Redesigning a minibinder for the antitoxin HigA

The target is an addiction module antidote protein of the HigA family, from Betaproteobacteria.

Target sequence: MMTIVRAGFGPRIFLPVVRGPARAPRHPGRFLETRFMRPAGISQDALARALGVSRRRVNELTRGRRAFTPDTAVRLGIFFGTDPLLWMHLQAAWDTHIAWRSLCGTADG

Starting minibinder: MSEEEEEYEEEEERLAKEALKNNQRLREYYAELRKRGKLSPEYDDEIVEFMRDFMNKIVIALMDGDPEKGIKEIKKLQKEAKKYIKKLEKELQ

Folding the sequences together gives this model.
Amino acid sequence: MMTIVRAGFGPRIFLPVVRGPARAPRHPGRFLETRFMRPAGISQDALARALGVSRRRVNELTRGRRAFTPDTAVRLGIFFGTDPLLWMHLQAAWDTHIAWRSLCGTADG
Amino acid sequence: MSEEEEEYEEEEERLAKEALKNNQRLREYYAELRKRGKLSPEYDDEIVEFMRDFMNKIVIALMDGDPEKGIKEIKKLQKEAKKYIKKLEKELQ
Repeated sequence: MMTIVRAGFGPRIFLPVVRGPARAPRHPGRFLETRFMRPAGISQDALARALGVSRRRVNELTRGRRAFTPDTAVRLGIFFGTDPLLWMHLQAAWDTHIAWRSLCGTADG
Repeated sequence: MSEEEEEYEEEEERLAKEALKNNQRLREYYAELRKRGKLSPEYDDEIVEFMRDFMNKIVIALMDGDPEKGIKEIKKLQKEAKKYIKKLEKELQ
């Protein structure tokens, strides 16, 4: 039997290491799309122009084909007025979730 | 997605839209106060910090693993933002 990570070292709202989390973390590209772009009415093309990056890069980020990097996080933080580290936290939470799922599998349904 | 999870997703999107609108109003009133020369350097910094804190806390709440808790926090933050918006609005009169 292998136990990868089960201990809580204090409450961290964004880490899926608690017993029975209420929900899985959201993919960071999905978060960007559903919590910022769609509510603000910002298209991929408009966001790309605002960030100074290609539309392809924005498309890949929102579709989950490109990881959020520190460069991306800073650009988003400046544009939306948020701490860039929050964007990196989203990516880390997702990556950890994927690793957890791969190593531990899903419990019985 | 479960019916309950779908309801949380819809509510969170609605609240995110409201938060972005409030942030836009904050930015507009800030820009107007600045244009009219009504901002000391200290007050300027205070408003900018409020706007950053607001958006950061909204994002943190939207990331909450317990959607009911996150939604409650966002509603509290919206009330605080609306009070601050009214304060800025009065200073523009």

All the structures and binding effects described here come from computer prediction, and none from measurement in a lab.

The first variant makes two replacements in the binder's first helix, E9K and E13R, and comes out behind the starting design in the prediction. E9 forms salt bridges with the target's R26 and R35, and E13 with its R38. K9 finds no lasting partner, and R13 simply rests against target P39. Although new contacts appear around target I78 and F80, putting positive charges in front of arginines probably costs more than these return. The starting design remains the reference, the best design so far, on which each new variant is built.

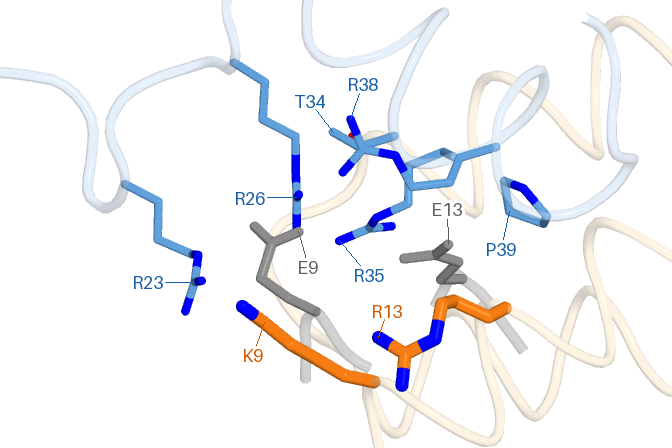
E9K and E13R near target R26, R35, R38 and P39, with old side chains in gray, new ones in orange and target residues in blue. The close-ups each come from a single predicted structure, whose polar contacts are dashed; some don't hold up in repeat predictions, and the text doesn't count them.

E12D together with I60N is expected to reduce affinity sharply. In the reference, binder E12 pairs with target R23, R26 and R35, while I60, in the second helix, lies against target L86. The variant cannot be placed on the target with confidence, so its contacts are unknown. A shorter acid may fall short of the arginines, a polar asparagine may suit the leucine poorly, or both.

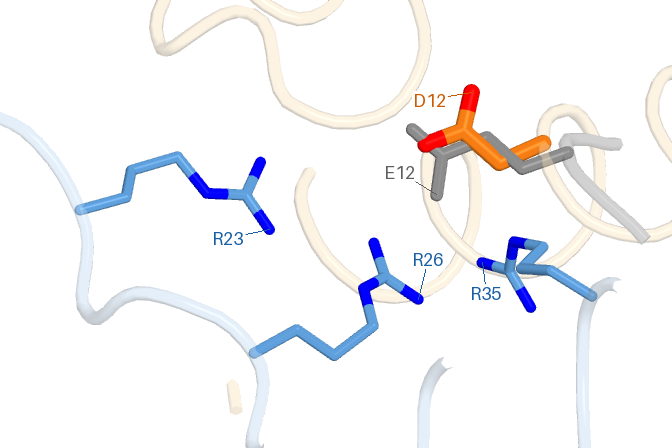
E12D with target R23, R26 and R35.

R27I, in the first helix, falls behind in the prediction. The binder's arginine only grazes target F79, F80 and G81, but isoleucine makes no consistent contact at all, and binder A16 loses touch with target P39. Reaching this edge of the site may take a long, polar side chain.

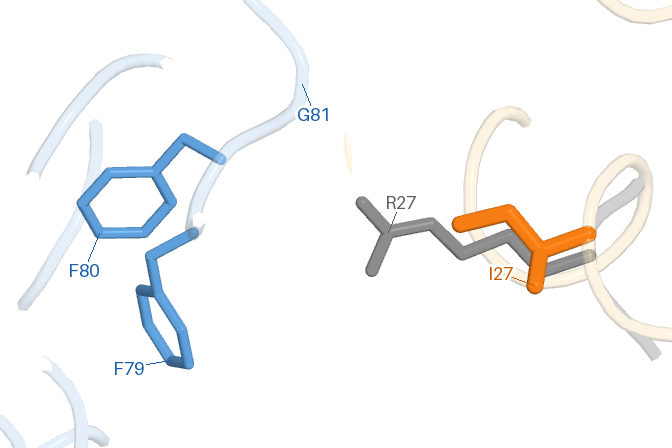
R27I with target F79, F80 and G81.

G65Q leaves predicted affinity essentially unchanged. This glycine, in the loop after the binder's second helix, makes a backbone-to-backbone hydrogen bond with target R23. Glutamine gives up that bond and just brushes target A22 and R23, so the bond seems dispensable here. With no gain, the reference keeps its glycine.

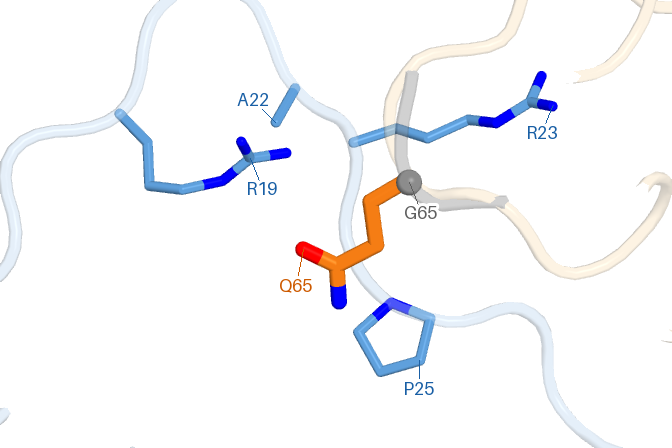
G65Q with target R19, A22, R23 and P25.

With P67V, in the binder's third helix, affinity is expected to drop. Valine leans on target R23 as proline does, but the neighboring G65 loses its hydrogen bond to that residue. Since G65Q shed the same bond harmlessly, this is an incomplete explanation. Proline's rigid ring may help shape the turn as a whole.

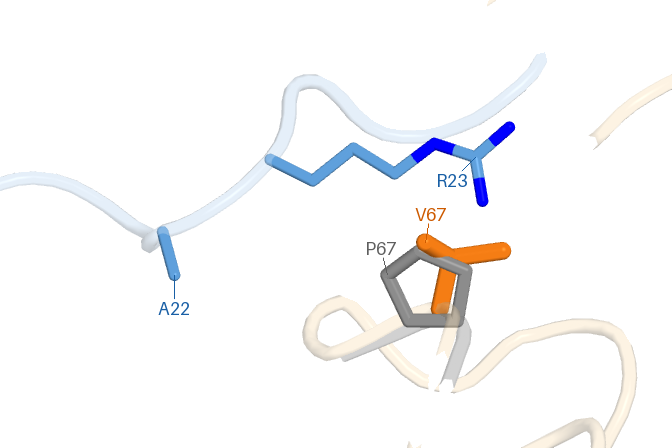
P67V with target A22 and R23.

The prediction puts M55Q behind the reference. From the second helix, the methionine nestles against target F36 and T82, whereas glutamine only skims the same area. The two are similar in length, which suggests that this spot prefers a nonpolar side chain to an amide.

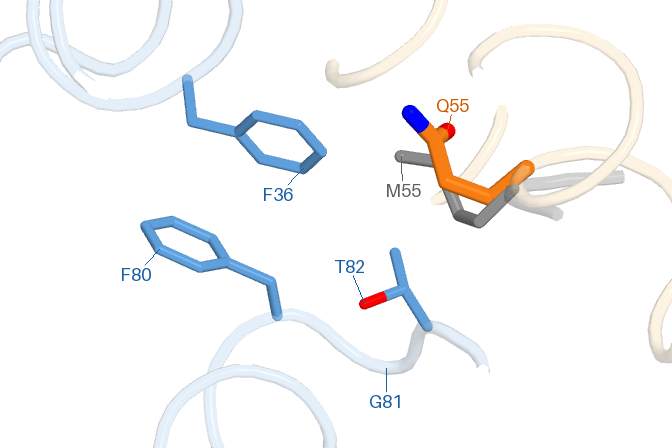
M55Q with target F36, F80, G81 and T82.

Combining E9R with N56Q leaves the binder far behind in the prediction, without a reliable bound structure. Position 9 again turns positive opposite target R26 and R35. Binder N56, which hydrogen-bonds to the backbone of target D83 and touches L86, grows by one carbon. Charge repulsion and a misplaced amide are both plausible causes, and this variant cannot separate them.

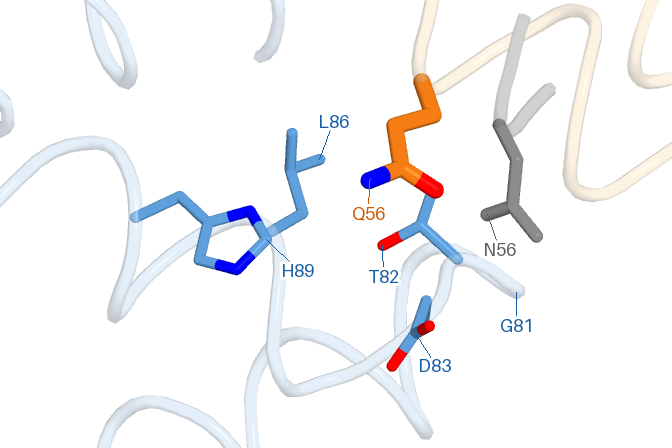
N56Q with target T82, D83 and L86.

The pair M63A and Q78N is expected to enhance affinity. Binder M63, at the end of the second helix, touches target F31, H89 and L90, and alanine retains only F31. Position 78, in the binder's third helix, stays clear of the target before and after. Perhaps the methionine crowds the interface, but the contacts do not explain the gain, and neither replacement is tested alone. Both are carried into the new reference.

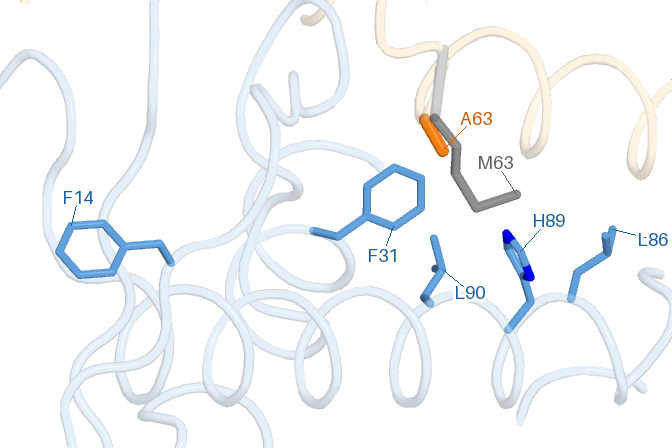
M63A with target F31, H89 and L90.

E9L with R27K is expected to reduce affinity greatly. Leucine cannot form the glutamate's salt bridges to target R26 and R35, and binder E12 loses its bridge to R26 too. In the current reference, binder R27 hydrogen-bonds to the backbone of target F79, which lysine hardly reaches. Polar anchors are thus lost at both ends of the site, and either loss could contribute.

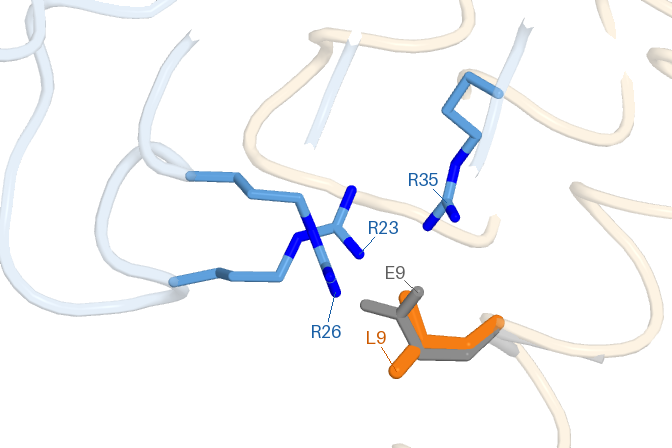
E9L with target R23, R26 and R35.

E9D comes out ahead in the prediction and joins the reference. Aspartate keeps the salt bridges to target R26 and R35, so the list of partners does not account for the improvement. One possibility is that the shorter, less flexible side chain holds the same negative charge in a better position.

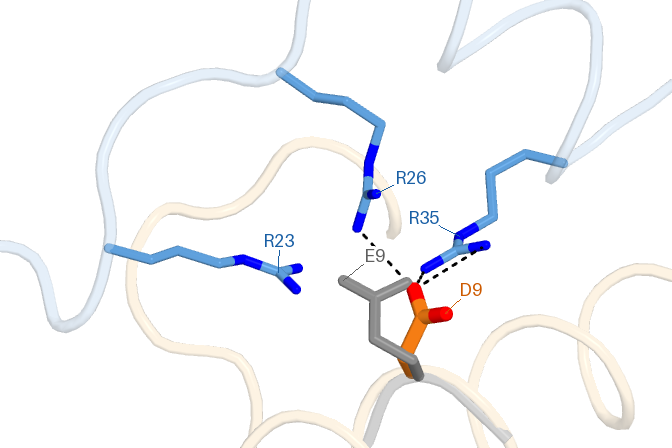
E9D with target R23, R26 and R35.

For K69E, in the binder's third helix, the prediction is reduced affinity. Neither residue maintains contact with the target, yet the nearby binder loop changes its grip. D64 and G65 lose their backbone hydrogen bonds to target R23, while binder L62 gains one to target R26. The effect appears indirect, and it shows that extra negative charge is not favored everywhere on the binder.

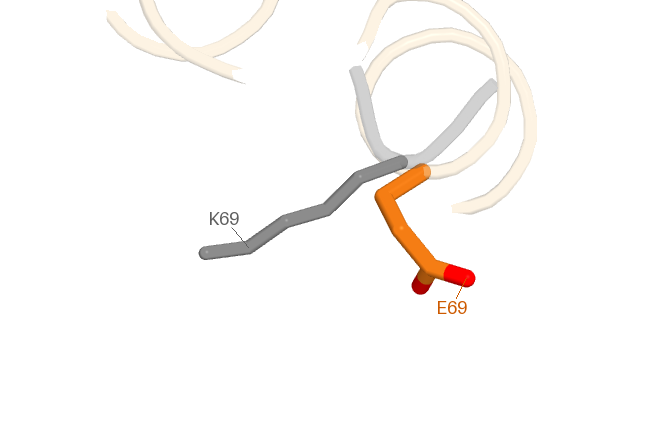
K69E, with no target residue close enough to be drawn.

Tested by itself, E13R is expected to reduce affinity. The glutamate's salt bridge to target R38 disappears, and the new arginine lies against target R35, bringing like charges together. This supports the idea that the charge reversal at position 13 contributed to the first variant's setback.

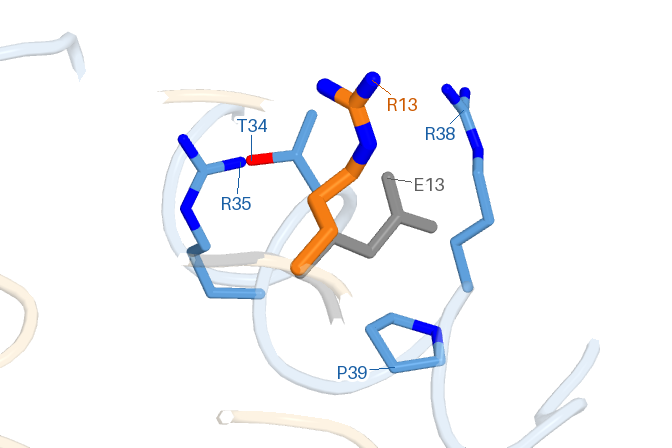
E13R with target T34, R35, R38 and P39.

K35R, in the binder's first helix, finishes level with the reference in the prediction. Neither lysine nor arginine engages the target from here, and the charge is preserved, so a neutral result is understandable. The lysine stays.

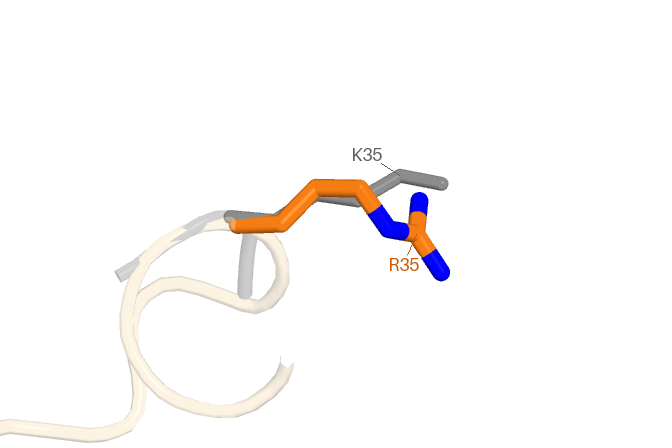
Binder K35R, with no target residue near enough to be drawn.

A variant carrying E12A and L62E comes out far behind in the prediction. Alanine forfeits the salt bridges from binder E12 to target R23 and R35. In the second helix, E62 still lies against target F31 and R35 as leucine did, and even adds a salt bridge to R35. However, binder A63 loses contact with F31, and binder D64 its hydrogen bond to R23. The new bridge apparently cannot offset the combination of a missing acid at 12 and a charge beside a phenylalanine ring.

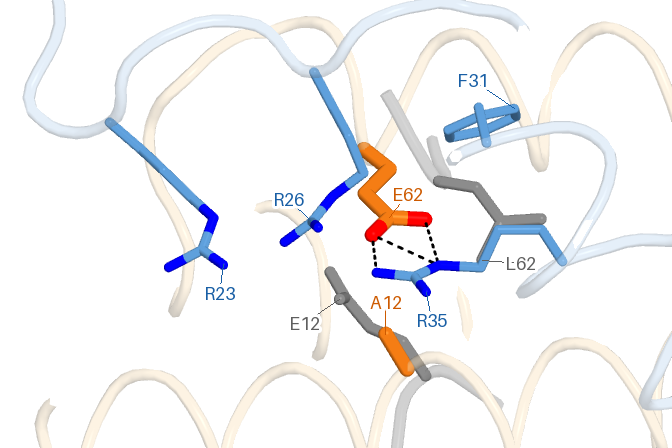
E12A and L62E with target R23, R26, F31 and R35.

N56D is expected to lower affinity. The binder's aspartate retains the hydrogen bond to the backbone of target D83 and the contact with L86, and also presses against target T82 and D83. Despite these extra contacts, it puts a negative charge next to an acidic target residue, which is a likely reason to prefer the neutral amide.

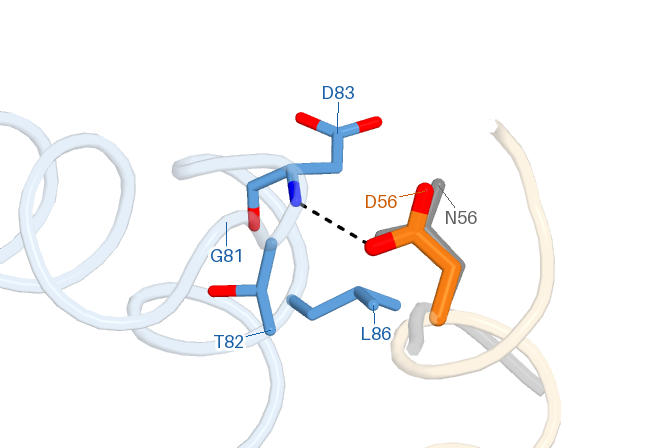
N56D with target G81, T82, D83 and L86.

R27F trails the reference in the prediction. Phenylalanine cannot replace the binder arginine's hydrogen bond to the backbone of target F79, and it finds no stable contact with the target's nearby aromatic rings. As with isoleucine, a hydrophobic side chain seems a poor match for a spot where the available partner is backbone.

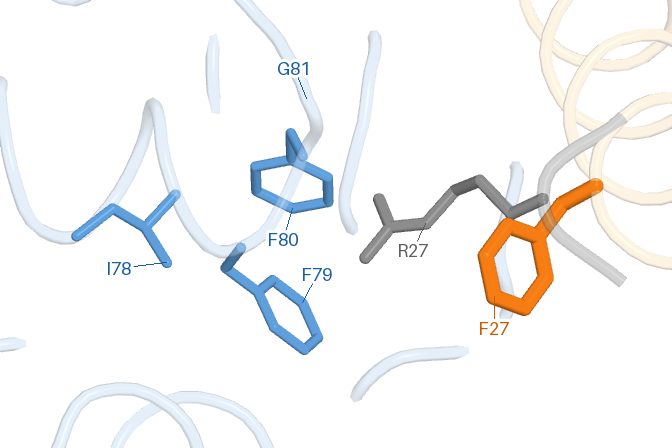
R27F with target I78, F79, F80 and G81.

Together, G65Y and P67E are expected to reduce affinity. Binder Y65 still hydrogen-bonds to target R23 through its backbone, and E67 forms a salt bridge with that arginine, which the proline only grazes in this reference. Meanwhile, binder D9 loses its bridge to target R26, and binder D64 its bond to R23. The new pairing may come at the expense of the existing network, though the blame cannot be assigned to either replacement.

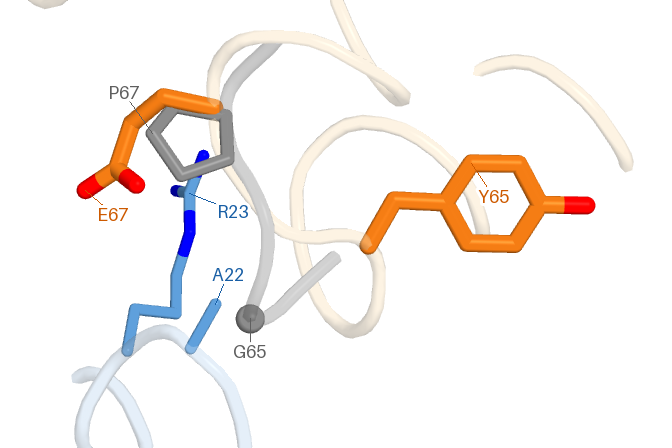
G65Y and P67E with target A22 and R23, with the old binder laid onto the new pose.

D9T plus L20A brings a steep fall in expected affinity, and no trustworthy binding arrangement emerges. Threonine removes the charge that pairs with target R26 and R35. Further along the binder's first helix, alanine shortens a leucine that covers target F36 and A40. Losing electrostatic and hydrophobic support at once may be too much, but their separate costs are unknown.

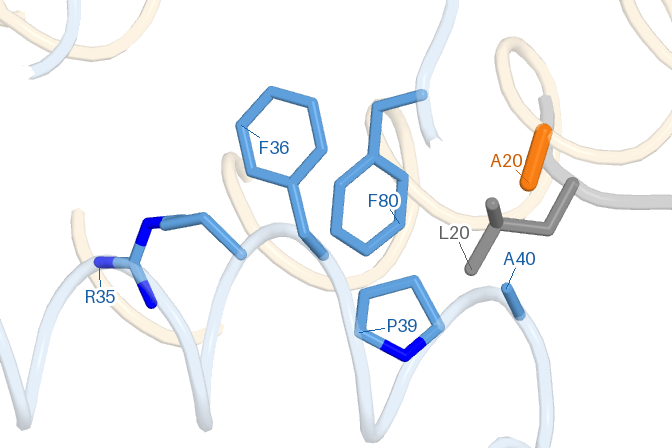
L20A with target F36, P39, A40 and F80.

I58L, in the second helix, is expected to enhance affinity and is kept. Isoleucine has no lasting contact with the target, whereas leucine reaches target F36, and binder L62 now meets that ring as well. Moving the branch one carbon farther from the backbone probably lets the side chain fit against the phenylalanine, and leucine also tends to suit helices better.

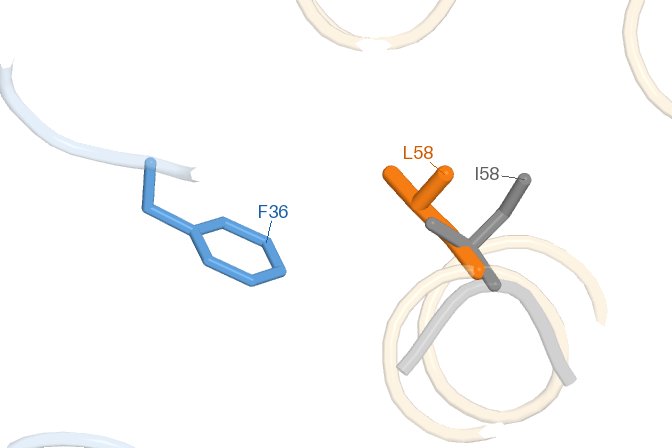
I58L with target F36.

That variant is the best design of the run. It carries E9D, I58L, M63A and Q78N, comes out far ahead of the start in the prediction, and has a confidently modelled interface.

Final minibinder: MSEEEEEYDEEEERLAKEALKNNQRLREYYAELRKRGKLSPEYDDEIVEFMRDFMNKLVIALADGDPEKGIKEIKKLNKEAKKYIKKLEKELQ

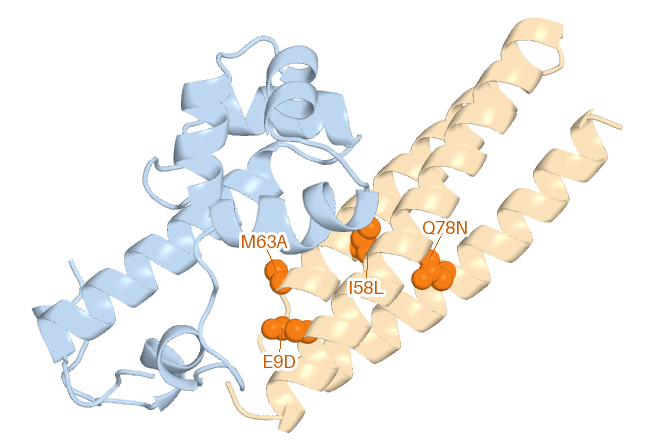
The final complex, with the target in pale blue, the binder in pale orange and the side chains that differ from the start as orange spheres.

For this target, the predictions favor an acidic first helix facing the target's arginines. Binder D9 and E12 pair with R23, R26 and R35, and binder E13 pairs with R38. Aspartate is preferred to glutamate at position 9, while the evidence for glutamate at 12 comes only from paired replacements.

Beside these charges, the predictions favor a nonpolar surface. Binder L20, L58, V59 and L62 gather around target F36, with V59, L62 and A63 covering target F31. Binder M55 meets target F80 and T82, and binder V59 and I60 meet target L86. A small residue appears sufficient at 63, although alanine was only tested alongside Q78N.

At the edges, the favored binder residues are arginine at 27 for the backbone of target F79, neutral asparagine at 56 for the backbone of target D83, and proline at 67 beside target R23. The predictions argue against positive charge at binder position 13 and probably 9, hydrophobic residues at 27, a polar amide at 55, and acids at 56 or 69. They also give no support to adding a salt bridge at 62 or 67 while existing contacts are lost.